The target was a bacterial ABM domain-containing protein.

Target sequence: MPSAVEITTFRLTPGLTLDAFIAANADIDPWLQTQPGFISRHICLREDGVVVDMLLWDSVEAGHRAANGVTTEMAASPVHAAIDQSTVTWTIAEARHVVIRR

Starting nanobody, numbered sequentially along the chain: QVQLQESGGGLVQPGGSLRLSCAASGFTFSDYPMGWVRQAPGEGREWVSAIFGGGSPLYYADSVKGRFTIARDNVKNTLYLLMDSLKSDDTAVYYCARVFGRGIKTLDAYDYWGQGTQVTVSS

All structures and binding outcomes described here were computational predictions, not measurements.

Step 1 made the substitution G103L in the binder's CDR3, and predicted affinity was lower than for the starting design, which served as the first reference. Leucine added a hydrophobic side chain at a flexible glycine position. Neither design could be placed reliably on the target, so no contacts explained the drop.

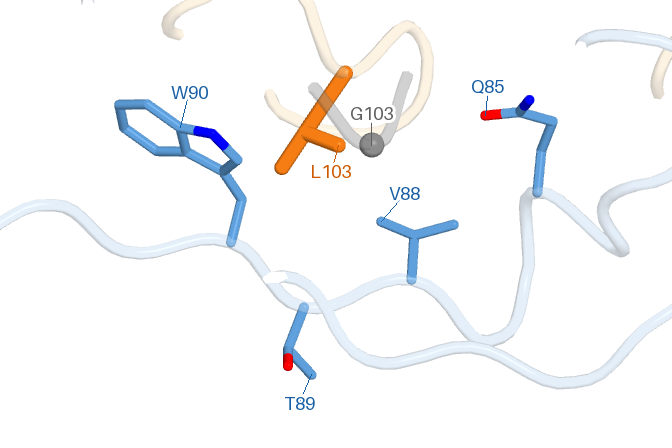
G103L, with the old residue in gray, the new one in orange and target Q85, V88, T89 and W90 in blue. Throughout, dashed lines are the polar contacts of just the one model drawn; the text follows the consensus of the predictions, so the two can differ.

Step 2 combined D31Q in CDR1, Y59E in CDR2 and G103K in CDR3, and predicted affinity fell. The substitutions changed the charge on all three loops and removed an aromatic ring. The binding mode stayed uncertain, and their effects could not be separated.

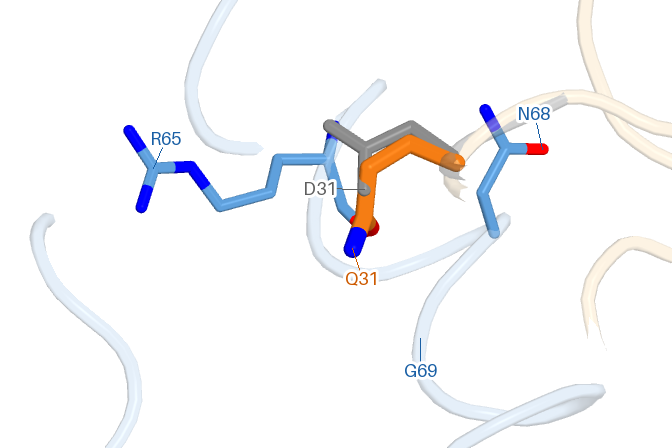
D31Q near target R65, N68 and G69, with the old binder laid onto the new pose.

Step 3 tried Y59L alone, which lowered predicted affinity. Leucine kept some hydrophobic bulk in CDR2 but lacked tyrosine's ring and hydroxyl. There was no dependable pose to show whether either mattered.

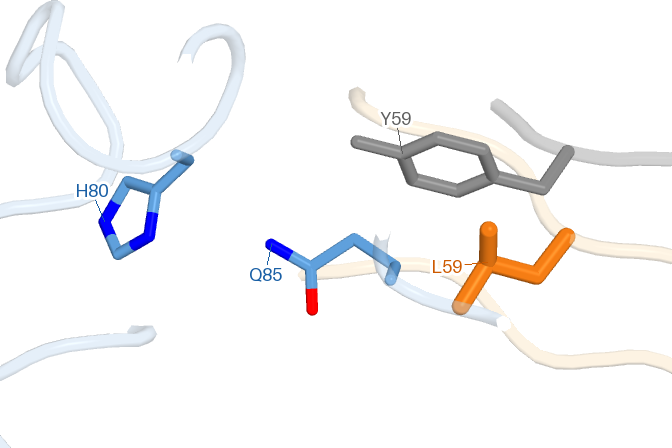
Y59L beside target H80 and Q85.

In step 4, P33G in CDR1, F52L in CDR2 and R102V in CDR3 together gave lower predicted affinity. All three residues became smaller, and CDR3 lost a positive charge, but the nanobody still had no well-defined place on the target.

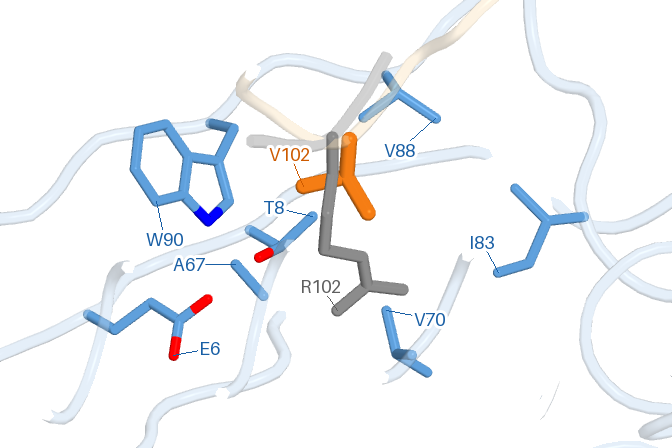
R102V among target residues including A67, V70, V88 and W90.

Step 5 introduced R102S, and predicted affinity came out below that of the reference. A short polar side chain replaced the long, charged arginine. The complex was again too uncertain to interpret.

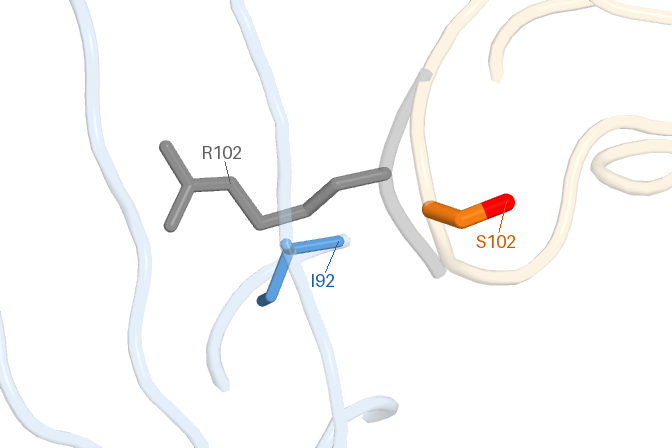
R102S near target I92, with the old binder laid onto the new pose.

Step 6 tested R102M, and predicted affinity was lower. Methionine kept much of arginine's reach without its charge. Taken with the serine result, this hinted that the guanidinium group was useful, although no reliable contacts were available to confirm it.

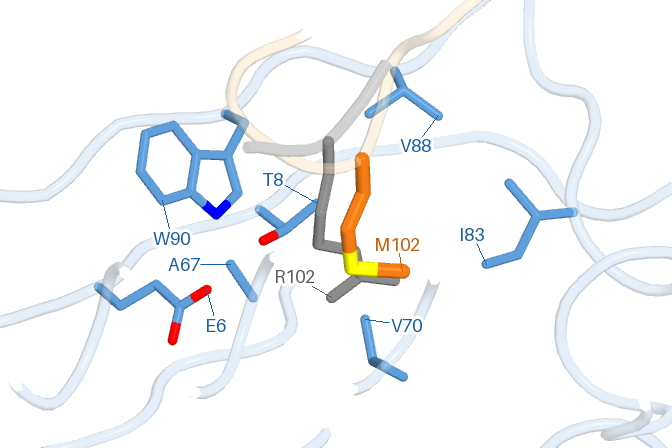
R102M among target residues including E6, T8, V70 and W90.

Step 7 made P33A in CDR1, and predicted affinity was higher. The nanobody now adopted a well-defined pose, in which A33 only grazed target T71. So light a contact seemed unlikely to account for the gain. Removing the proline ring may instead have let the loops settle against the target. Glycine had also removed that ring in step 4, but two other substitutions obscured its effect. The P33A design became the reference.

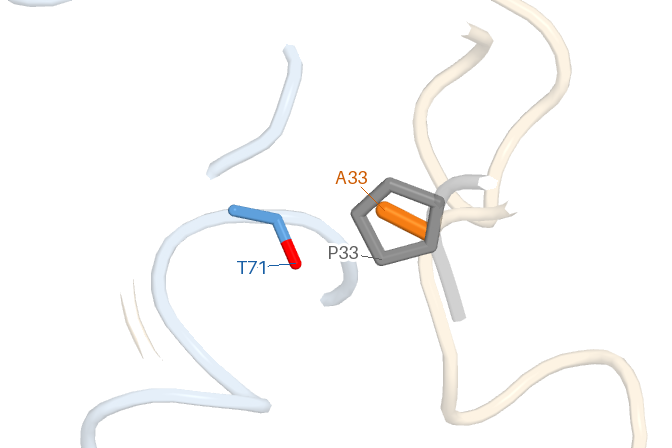
P33A beside target T71.

Step 8 brought together Y32T in CDR1, S56R in CDR2 and T106I in CDR3, and predicted affinity was far lower. In the reference, binder Y32 lay against target N68, while binder S56 and T106 brushed target A75 and V88, respectively. The variant no longer docked convincingly. Losing the aromatic ring or crowding the edge of the interface could have been responsible, but no single cause was isolated.

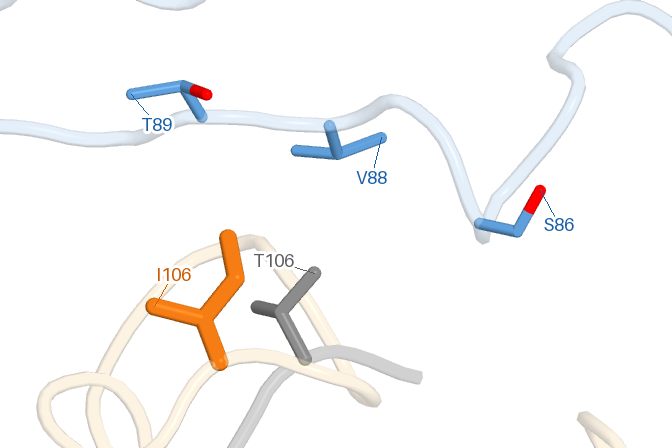
T106I near target S86, V88 and T89, with the variant laid onto the earlier design's pose.

Step 9, K105H in CDR3, left predicted affinity essentially unchanged. Lysine had rested against target Q85 and S86. Histidine kept those contacts and added hydrogen bonds to the backbone of both residues. The new bonds may only have repaid the cost of stripping water from the polar groups. The reference stayed as it was.

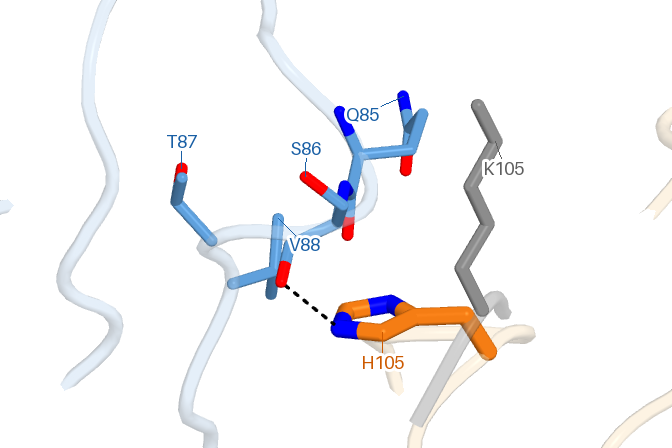
K105H beside target Q85, S86, T87 and V88.

Step 10 combined L58T in CDR2 with G103L and K105H in CDR3, and predicted affinity rose. Binder G103 had scarcely reached target V88, whereas L103 packed against V88, T89 and W90, a largely nonpolar patch suited to leucine. H105 again bonded to the backbone of target Q85 and S86 and now also met V88. Binder position 58 made no lasting target contact before or after. Elsewhere, the backbone of binder G101 gained a hydrogen bond to target N68, while packing was lost between binder Y32 and target N68 and between binder R102 and target T8.

The leucine packing was a plausible contributor, but G103L alone had lowered predicted affinity in the starting design, and K105H alone had been neutral. Any benefit from leucine therefore seemed to depend on context, perhaps on the pose that came with P33A. All three substitutions were carried into the new reference.

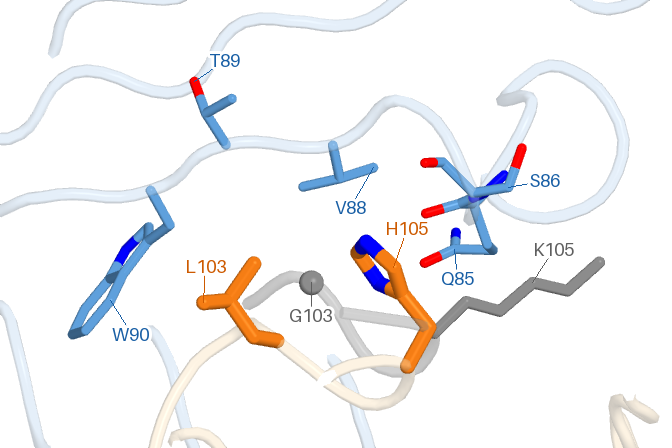
K105H and G103L with target Q85, S86, V88, T89 and W90.

Step 11 introduced S30N in CDR1, G53H in CDR2 and I104H in CDR3, and predicted affinity dropped sharply. Binder G53 had shared a main-chain hydrogen bond with target T71, binder I104 had leaned on target Q85, and binder S30 had lightly touched target T72. No trustworthy pose remained. Backbone pairing needs a close approach, which a histidine ring in place of glycine could have blocked, though the other two substitutions may also have contributed.

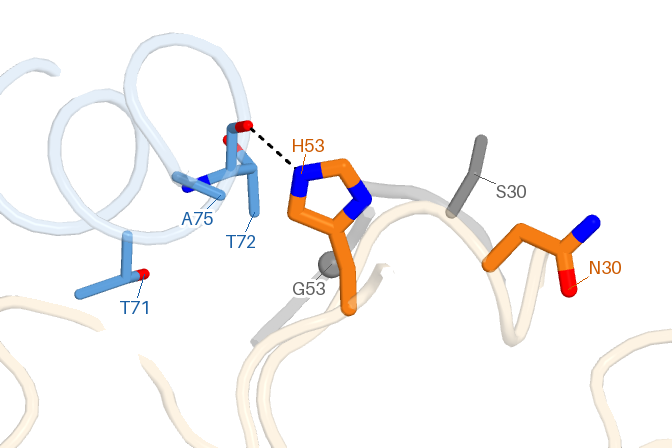
G53H and S30N near target T71, T72 and A75.

In step 12, A109G in CDR3 gave higher predicted affinity. Neither residue held a persistent contact with the target, but binder Y32 regained its packing against target N68. The effect appeared indirect, possibly because glycine gave CDR3 more freedom to adjust. A109G was kept in the reference.

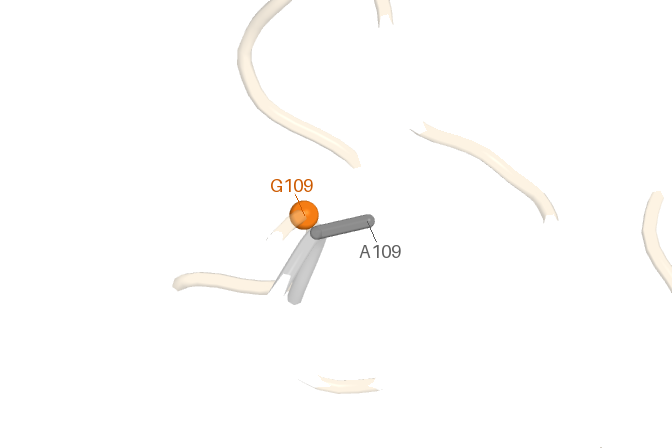
A109G, with no target residue close enough to be drawn.

Step 13 tried S56V and Y59N in CDR2 with L103S in CDR3, and predicted affinity was much lower. In the reference, binder L103 covered target V88, T89 and W90, binder Y59 packed against target Q85, and binder S56 just reached target A75. The variant's placement became uncertain. Replacing two large packing residues with small polar ones was a likely cause, although S56V could not be ruled out.

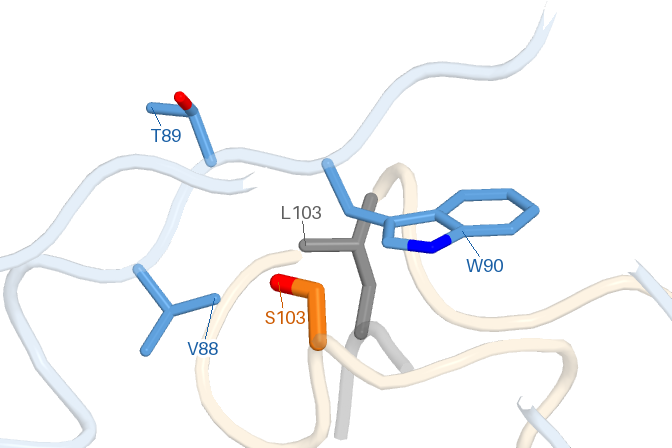
L103S beside target V88, T89 and W90.

Step 14 made G54S in CDR2, which raised predicted affinity. Serine, like glycine, only skimmed target A75, so the local contacts did not explain the result. Farther away, the backbone of binder F100 gained a hydrogen bond to target H64, and binder Y32 again lost its packing with target N68. Serine may have restrained CDR2 and subtly reseated the nanobody. This design became the reference.

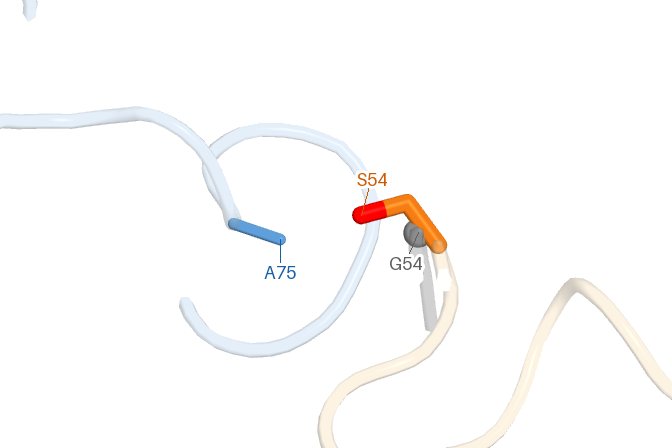
G54S beside target A75.

Step 15 tested H105L in CDR3, and predicted affinity was lower. Leucine still lay against target Q85 and S86, but its side chain could not hydrogen-bond to their backbone, and it lost the contact with V88. The backbone hydrogen bonds from binder D31 to target N68 and from binder F100 to target H64 also disappeared, while binder Y32 returned to N68. Since lysine and histidine had performed alike, the position seemed to prefer a polar side chain to a purely hydrophobic one. H105 was retained.

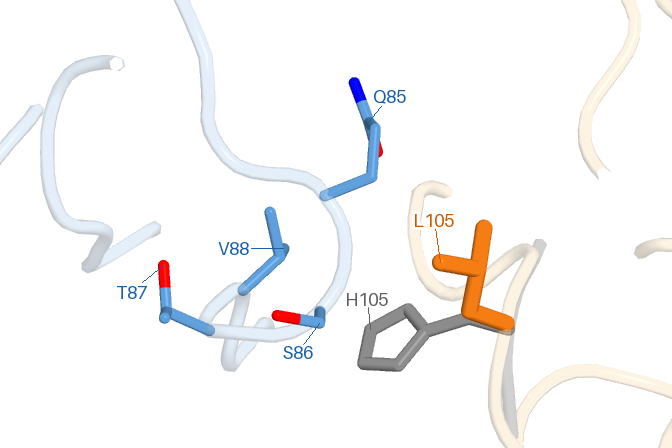
H105L beside target Q85, S86, T87 and V88.

Step 16 introduced F100L in CDR3, and predicted affinity declined. Phenylalanine had spanned target H64 and N68, about one helical turn apart, whereas leucine packed only against H64. The backbone hydrogen bond from this position to H64 was lost, as was the one from binder D31 to target N68. The broad ring probably helped hold both loops against the helix, and F100 stayed.

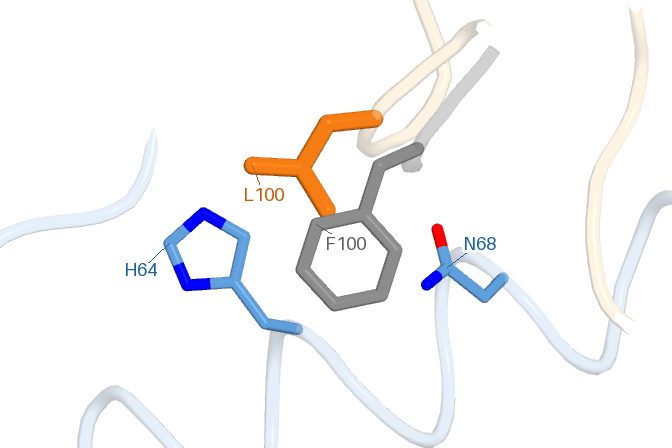
F100L beside target H64 and N68.

The best design overall was the reference from step 14, carrying P33A, G54S, L58T, G103L, K105H and A109G. Its predicted affinity was far higher than that of the starting nanobody, and its interface was modelled with confidence.

Final sequence: QVQLQESGGGLVQPGGSLRLSCAASGFTFSDYAMGWVRQAPGEGREWVSAIFGSGSPTYYADSVKGRFTIARDNVKNTLYLLMDSLKSDDTAVYYCARVFGRLIHTLDGYDYWGQGTQVTVSS

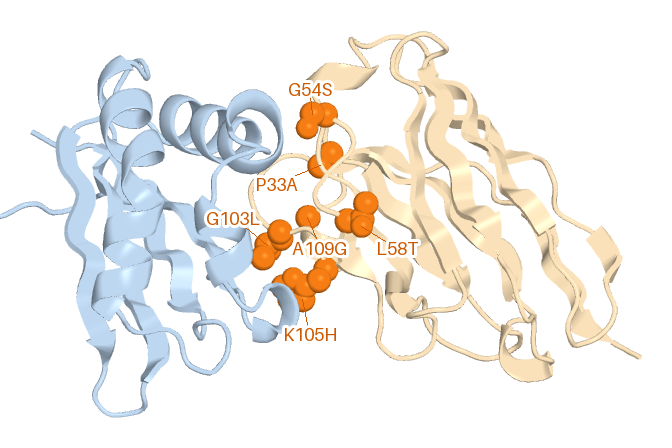
The whole final complex, with the target in pale blue, the binder in pale orange and the side chains that differ from the start as orange spheres.

The predictions favored a binder whose CDR3 carried most of the interface. They preferred aromatic F100 to leucine against target H64 and N68, and a long arginine at binder position 102, which packed against target V70 and W90. Hydrophobic L103 suited the target's V88, T89 and W90 patch, though it was accepted only alongside other substitutions. Binder I104 supplied aliphatic packing against target Q85, and position 105 favored a polar residue, with histidine bonding to the backbone of target Q85 and S86.

Around this core, the favored design kept two aromatic residues in CDR2, F52 against target T71, A75 and H80, and Y59 against target Q85. Backbone hydrogen bonds tied binder D31 and G101 to target N68, and binder G53 to target T71. The predictions also favored small residues with little or no target contact, namely A33, S54 and G109, probably for their influence on loop shape. They disfavored proline at binder position 33, leucine at 100 or 105 and, in the starting design, leucine at 59 and serine or methionine at 102. Bulk at 53 and small polar residues at 59 or 103 also looked worth avoiding, although that evidence came only from combined substitutions.